Client: What surface does my binder cover on this GAT domain-containing protein from Nepenthes gracilis?
The target sequence is MQASVGMPINALRRLDETTASEVESSSIESMRNVMDLLANMLQAIDPKNHMAVKDKVIVDLIDRCRANQTKLMQMLTTTVDEGLLALGLELNDALQCALDKHDAIRFVLSVGHAWML
My starting minibinder is MNADKMTKKELVEALADALQIKSTLKFQIYSPAGDIFILEKLIENSGGEDKEELKAQLESTEEEHDILMEQRIAVIEEEAEIKEALEKIIN

Predicted starting complex, target first:
Amino acid sequence: MQASVGMPINALRRLDETTASEVESSSIESMRNVMDLLANMLQAIDPKNHMAVKDKVIVDLIDRCRANQTKLMQMLTTTVDEGLLALGLELNDALQCALDKHDAIRFVLSVGHAWML
Amino acid sequence: MNADKMTKKELVEALADALQIKSTLKFQIYSPAGDIFILEKLIENSGGEDKEELKAQLESTEEEHDILMEQRIAVIEEEAEIKEALEKIIN
């Protein structure tokens, strides 16, 4: 905490908490950008074209979104900022929605069922 | 689940667990769902001799599918309870 040299302990703690909140907010924004790119690509796909989601870029984005969901939930267990908790839970819902959309396109014909959960 | 008595940390941990179980059950459901589709086609095309055996297999597979679906629906309901409790804490 370079900005905290010569400050009292309470001020140092407040700066540390603000910095952690800024890192968490930046991480959430980065995760949202990846999810948004995936969602946009999925929206452009004909849902009946089950092979389109096997594209290398889409597979990579799915893998990143699944990993990001795990990291997000870990971060949310320890965050003290209720605003970040709310934003993170909203991002988790959006991540789940995008991942579910991908799964519905990819796996519907492989089981021959029109089930949507 | 007694979500009203849980801390914020406990609720987020339970949500992560529910999401994992929900995903696992989704993929477990694929197998009997696929078997049902195949069995229905086999019954439709049966010449008659194996039809009662195929119907018995279909019934057993449908029971398996229903159990997994019921389990997943219960997890979805738990997820909703957890999210509602978190919303109360945040708001």
């Amino acid at each position: 905490m370079q900005a905290s040299v010569g400050m009292p302990i309470n001020a140092l703690r407040r700066l540390d908490e603000t910095t952690a909140s800024e890192v968490e907010s930046s991480s959430i924004e980065s995760m949202r950008n990846v999810m948004d790119l995936l969602a946009n690509m999925l929206q452009a796909i004909d849902p009946k074209n089950h092979m389109a989601v096997k594209d290398k870029v889409i597979v990579d984005l799915i893998d990143r979104c699944r990993a990001n969901q795990t990291k997000l939930m870990q971060m949310l267990t320890t965050t003290v900022d209720e605003g970040l908790l709310a934003l993170g839970l909203e991002l988790n819902d959006a991540l789940q929605c995008a991942l579910d959309k991908h799964d519905a396109i990819r796996f519907v014909l492989s089981v021959g069922h029109a089930w949507m959960l | 689940m007694n979500a009203d008595k849980m801390t914020k940390k406990e609720l987020v941990e339970a949500l992560a667990d529910a999401l994992q179980i929900k995903s696992t059950l989704k993929f477990q459901i694929y197998s009997p769902a696929g078997d049902i589709f195949i069995l229905e086609k086999l019954i439709e095309n049966s010449g008659g001799e194996d039809k009662e055996e195929l119907k018995a297999q279909l019934e057993s597979t449908e029971e398996e599918h229903d159990i997994l679906m019921e389990q997943r629906i219960a997890v979805i309901e738990e997820e909703a309870e957890i999210k509602e409790a978190l919303e109360k804490i945040i708001n």

Consultant: Its two helices lie along a largely helical face, with hydrophobic side chains such as target Met73, Leu85 and Phe107 and acidic ones such as target Asp100 and Asp103. None of these binders has been made or tested, so every structure and outcome here is computed.

Client: Is p.Lys9Glu + p.Tyr30Arg likely to gain or lose affinity?

Consultant: Likely to lose a great deal. Binder position 9 grazes target Thr77 either way. Arg30 still lies against target Phe107, but binder Phe27 leaves that ring, while binder Phe37 reaches target Val111. Losing aromatic packing may be the cost, though the changes can't be separated.

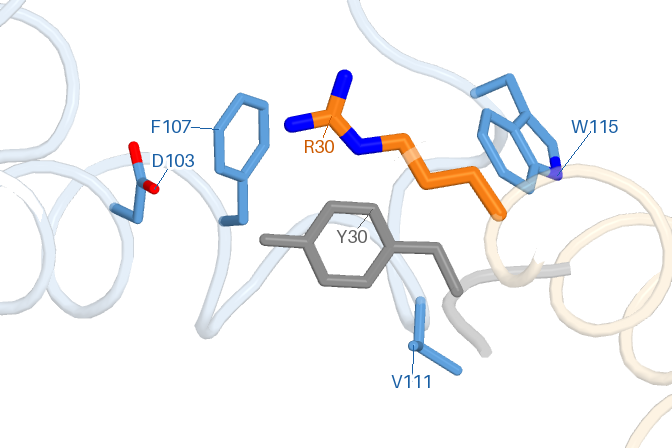
p.Tyr30Arg near target Asp103, Phe107 and Val111, with the old side chain gray, the new one orange and target residues blue. Dashes in these pictures mark polar contacts in a single prediction; the description keeps to bonds found in a majority of the models.

Client: Will p.Lys9Asn + p.Leu19Gln let the binder engage more strongly?

Consultant: Yes, more strongly in the prediction. Asn9 settles against target Thr77. Gln19 trades leucine's packing on target Met73 for a hydrogen bond to target Asn92, a natural pairing of amides. Binder Lys8 swaps its salt bridge with target Glu82 for hydrogen bonds to the backbone of target Leu76, Thr77 and Thr79. This becomes the parent sequence, to which further changes are made.

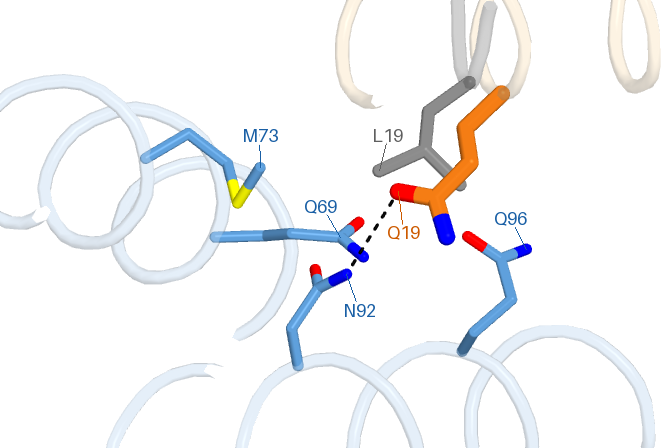
p.Leu19Gln with target Met73 and Asn92.

Client: Compared with the parent sequence, does p.Gln19Met + p.Ala33His improve binding?

Consultant: No, predicted binding is on a par, so the parent stays. Met19 gives up the hydrogen bond but rests on target Gln69, Met73 and Asn92, and His33 reaches target Leu109 where alanine had no steady partner. The added packing may offset the lost bond.

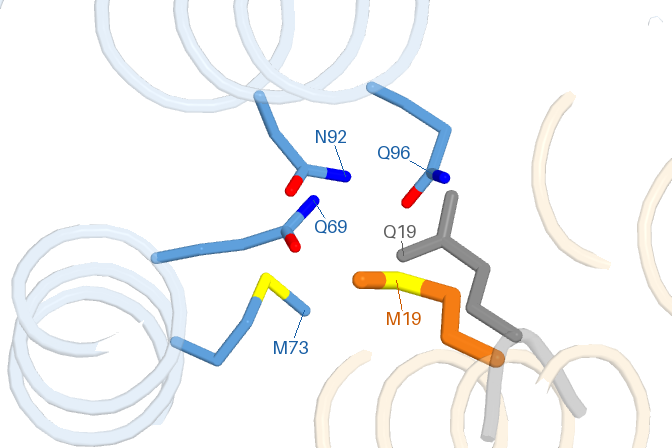
p.Gln19Met with target Gln69, Met73 and Asn92.

Client: Does p.Lys26Arg + p.Phe37Asp reduce binding?

Consultant: Yes, it is predicted to. Arg26 stays against target Asp103 but, despite its charge, loses lysine's salt bridges to target Asp100 and Asp103. Asp37 only brushes target Ser110, where phenylalanine lay on target Gly112 and Trp115. Either loss could matter.

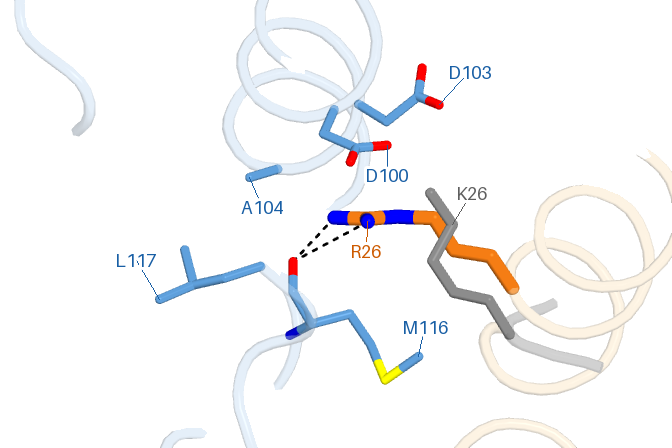
p.Lys26Arg with target Asp100 and Asp103.

Client: Tell me what p.Asn9Leu + p.Ile89Tyr does to affinity.

Consultant: It lowers predicted affinity sharply. Leu9 still meets target Thr77, and Tyr89 lies on target Leu85, where isoleucine only skimmed target Glu82. However, binder Lys8 loses its backbone bonds to target Leu76 and Thr77, and binder Lys26 its packing on target Asp103. The added bulk may shift how the binder sits.

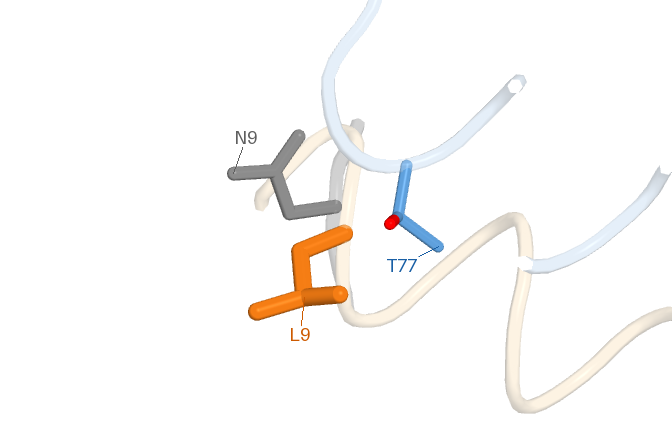
p.Asn9Leu beside target Thr77.

Client: I'm deciding whether to order p.Leu15Ile + p.Ile90Ala. Does it bind better or worse?

Consultant: Far worse by prediction, with no reliable bound arrangement. In the parent, binder Leu15 rests on target Met73, and binder Ile90 on target Leu85 and Ala86. Branching near the backbone at 15 or shrinking 90 could spoil that hydrophobic fit.

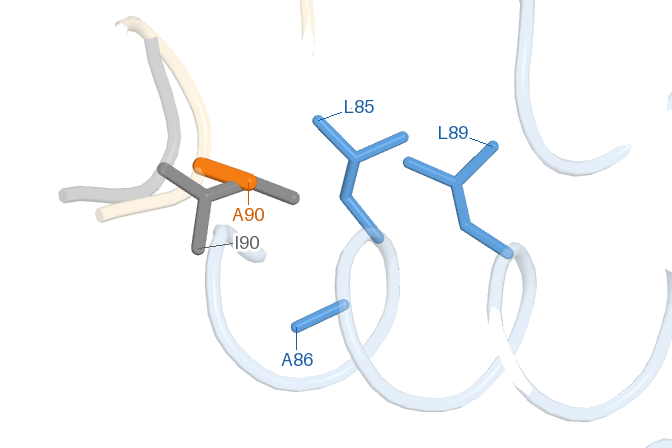
p.Ile90Ala with target Leu85, Ala86 and Leu89.

Client: Is p.Pro32Ala + p.Phe37Val likely to gain or lose affinity?

Consultant: Likely to gain. Val37 sits on target Val111 instead of Gly112 and Trp115. Binder position 32 has no steady contact either way, but removing proline may regularize the helix. Binder Ala33 now meets target Phe107, binder Phe27 moves from that ring to target Asp103, and binder Tyr30 also reaches Asp103. Both changes join the parent sequence.

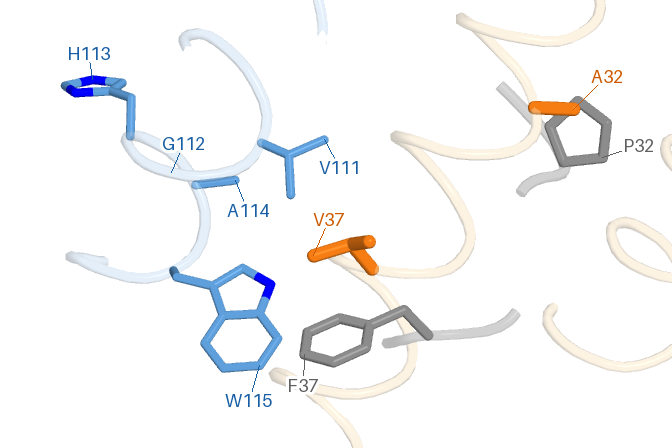
p.Phe37Val and p.Pro32Ala, with target Val111, Gly112 and Trp115.

Client: Will p.Lys8Pro + p.Ile38Phe let it engage more strongly?

Consultant: No, about as strongly in the model, so neither is kept. Pro8 loses lysine's backbone bonds and scarcely reaches target Leu85, though binder Asn9 gains a bond to the backbone of target Thr77, perhaps compensating. Position 38 of the binder stays marginal, grazing target Leu117 instead of Ala114.

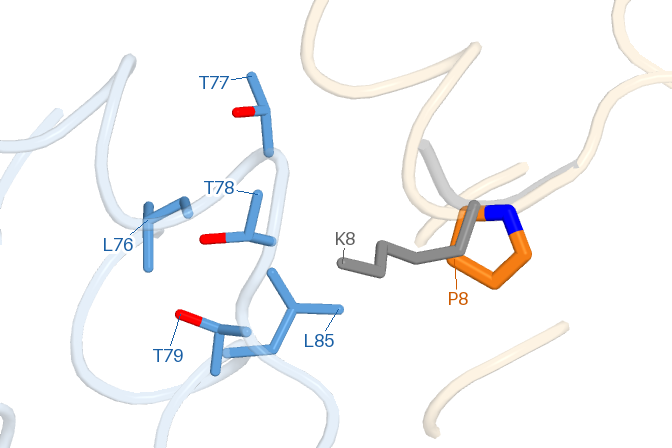
p.Lys8Pro with target Leu76, Thr77, Thr79 and Leu85.

Client: Does p.Tyr30Arg + p.Lys41Gly improve on the parent sequence?

Consultant: No, predicted binding declines. Arg30 lies on target Phe107 and bonds to its backbone, but lacks tyrosine's packing on target Asp103. Binder Ala33 leaves Phe107, and binder Phe27 returns to it from Asp103. Gly41 drops lysine's faint contact with target Trp115 and Leu117 and may loosen the helix.

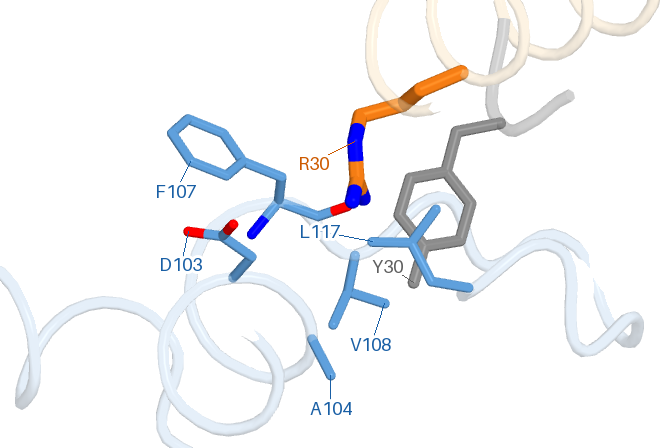
p.Tyr30Arg with target Asp103 and Phe107.

Client: Does p.Lys8Tyr + p.Ile89Tyr reduce binding?

Consultant: Yes, in the prediction. Tyr8 lies against target Leu76 and Leu85, keeping the backbone bond to Leu76 but not those to Thr77 and Thr79. Tyr89 merely brushes target Glu82 and Leu85. Since proline at 8 was tolerated, I suspect Tyr89, shared with an earlier weaker variant, but nothing isolates it.

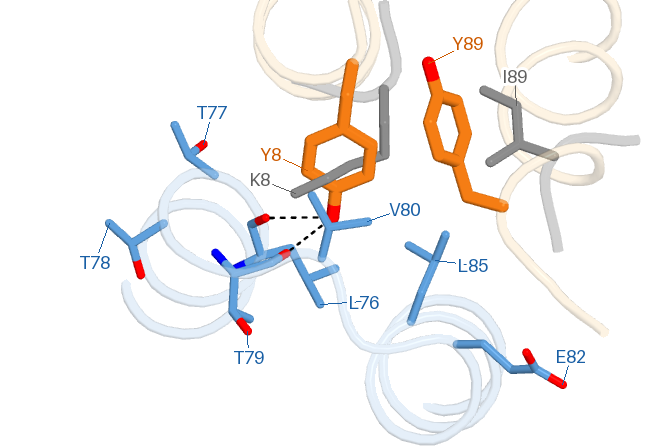
p.Lys8Tyr and p.Ile89Tyr with target Leu76, Glu82 and Leu85.

Client: What does p.Tyr30Met + p.Ile89Leu do to affinity?

Consultant: It lowers predicted affinity. Met30 keeps contact with target Phe107 but not Asp103, and Leu89 loses a faint touch on target Glu82. Together with the arginine variants, this suggests that a flat ring at binder position 30 suits Phe107 better than a flexible chain.

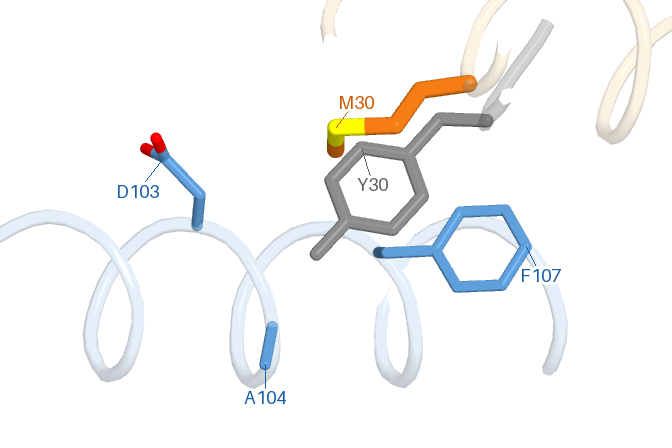
p.Tyr30Met with target Asp103 and Phe107.

Client: If I order p.Ile89Val + p.Ile90Val, should I expect better or worse binding?

Consultant: Neither; expect about the same, so the parent stays. Val90 preserves the packing on target Leu85 and Ala86, and Val89 remains peripheral, near target Glu82 and Leu85. A slightly shorter branched side chain apparently suffices.

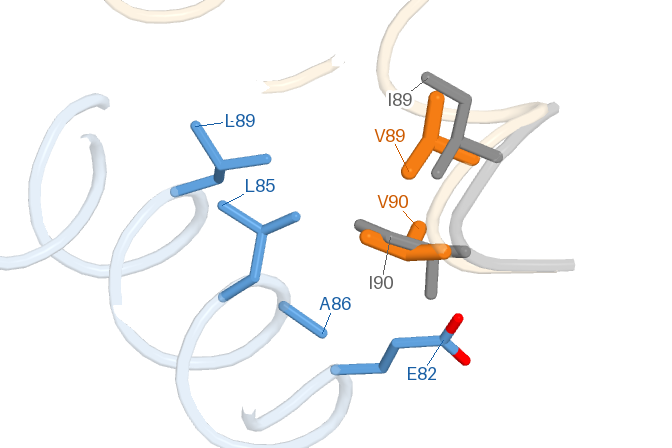
p.Ile90Val and p.Ile89Val with target Glu82, Leu85 and Ala86.

Client: Is p.Leu15Asn + p.Leu86Phe likely to gain or lose affinity?

Consultant: Likely to lose heavily, and the model can't place the binder with confidence. Asn15 puts a polar group where leucine met target Met73, while Phe86 may crowd target Leu89, which binder Leu86 rested on. Both replacements of binder Leu15 coincide with an uncertain complex, although each has a companion change.

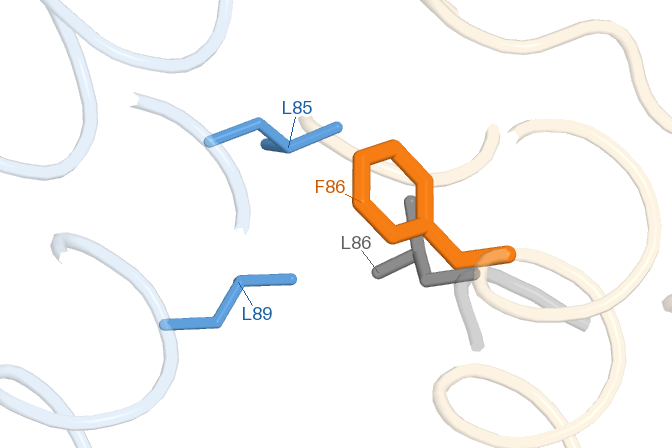
p.Leu86Phe, laid onto the parent's bound position, with target Leu85 and Leu89.

Client: Will p.Ser23Asn + p.Gly34Val let it engage more strongly?

Consultant: Yes, the model has it engaging more strongly. Asn23 hydrogen bonds to target Gln96, where serine had no steady partner. Val34 packs against target Phe107 and Ser110, plausibly filling space that glycine left empty. Binder Val37 shifts from target Val111 to Ala114, and binder Ile38 settles on target Ala114 and Leu117. Both changes enter the parent sequence.

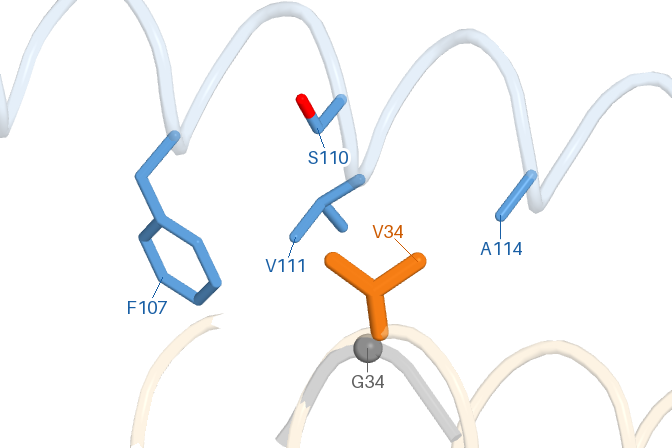
p.Gly34Val with target Phe107, Ser110 and Ala114.

Client: Does p.Lys8Ser + p.Phe27Asn improve on the parent sequence?

Consultant: No, computed binding is level, and neither is adopted. Ser8 loses the backbone bonds, Asn27 only skims target Asp103 where phenylalanine packed, and binder Asn9 leaves target Thr77. The contacts don't explain why this costs so little.

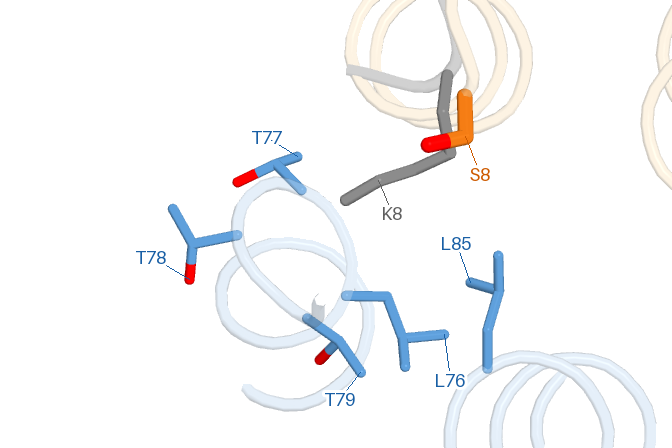
p.Lys8Ser with target Leu76, Thr77, Thr79 and Leu85.

Client: Does p.Glu13Ser + p.Val37Leu reduce binding?

Consultant: No, predicted binding holds, and the parent is unchanged. Ser13 retains little of glutamate's contact with target Thr77. Leu37 rests on target Val111 instead of Ala114 and Trp115, apparently exchanging one hydrophobic perch for another.

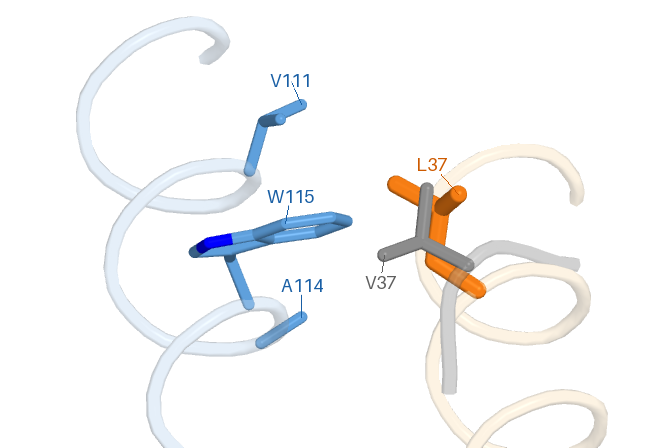
p.Val37Leu with target Val111, Ala114 and Trp115.

Client: What does p.Ala16Val + p.Lys22Pro do to affinity?

Consultant: It lowers predicted affinity greatly. Val16 still meets target Met73, while Pro22 loses lysine's light contact with target Gln96. Binder Asn23 loses its bond to Gln96, and binder Asn9 leaves target Thr77. Proline may distort the middle of the helix, though crowding by valine could contribute.

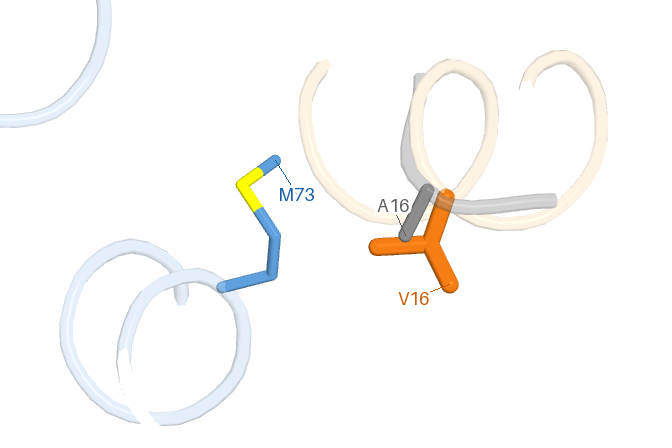
p.Ala16Val beside target Met73.

Client: I'm considering ordering p.Lys26His + p.Phe27Arg. Is it better or worse?

Consultant: Worse; predicted binding drops. Shorter and mostly uncharged, His26 hardly reaches target Asp100 and forms no salt bridges. Arg27 loses phenylalanine's contact with target Asp103. As asparagine at 27 was tolerated, losing binder Lys26 is the likelier cause.

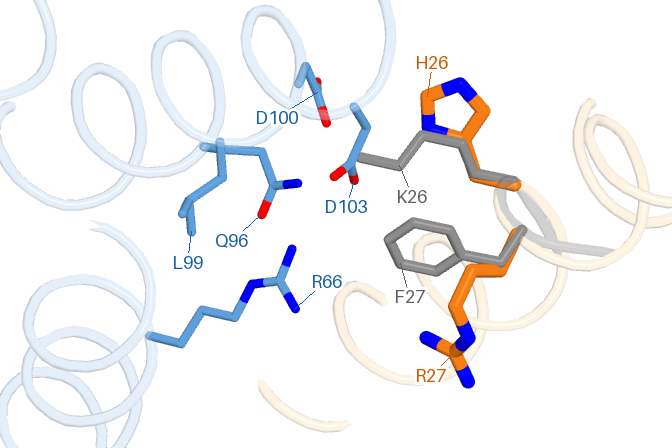
p.Lys26His and p.Phe27Arg with target Asp100 and Asp103.

Client: Is p.Ala3Val + p.Val34Leu likely to gain or lose affinity?

Consultant: Likely neither, so it isn't kept. Binder position 3, in a loop, has no steady target contact either way. Leu34 lies on target Ser110 and Val111 rather than Phe107 and Ser110, and binder Val37 and Ile38 leave target Ala114. The larger side chain seems only to redistribute the packing.

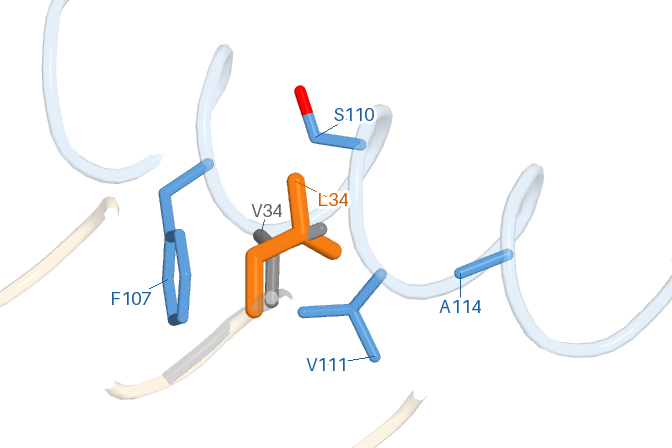
p.Val34Leu with target Phe107, Ser110, Val111 and Ala114.

Client: Which design comes out best overall?

Consultant: The one carrying p.Lys9Asn + p.Leu19Gln + p.Ser23Asn + p.Pro32Ala + p.Gly34Val + p.Phe37Val. It is predicted to bind far better than the start, with a confidently modelled interface.
Its sequence is MNADKMTKNELVEALADAQQIKNTLKFQIYSAAVDIVILEKLIENSGGEDKEELKAQLESTEEEHDILMEQRIAVIEEEAEIKEALEKIIN

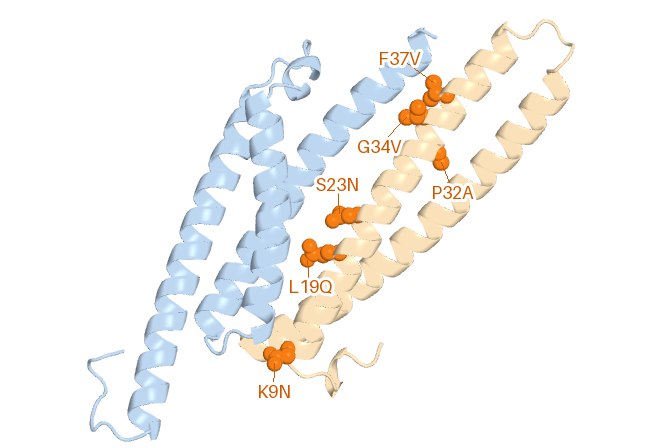
The whole final complex, with the target pale blue, the binder pale orange and side chains that differ from the start as orange spheres.

Client: So what does this target want from a binder?

Consultant: The changes came in pairs, so single preferences are inferences. The predictions favor aliphatic packing at one end: binder Leu15 on target Met73, binder Leu86 on target Leu89, and isoleucine or valine at binder 90 on target Leu85 and Ala86. In the middle, they favor binder Gln19 and Asn23 bonding to target Asn92 and Gln96, though methionine can serve at 19, and binder Lys26 pairing with target Asp100 and Asp103. At the other end, they favor binder Tyr30 on target Phe107, with valine or leucine at binder 34 and 37 covering the stretch from Phe107 to Trp115.

Binder positions 8, 13 and 27 tolerate some smaller side chains. The predictions argue against replacing binder Leu15, Lys26 or Tyr30, and against proline at 22, aspartate at 37, phenylalanine at 86, tyrosine at 89 or alanine at 90.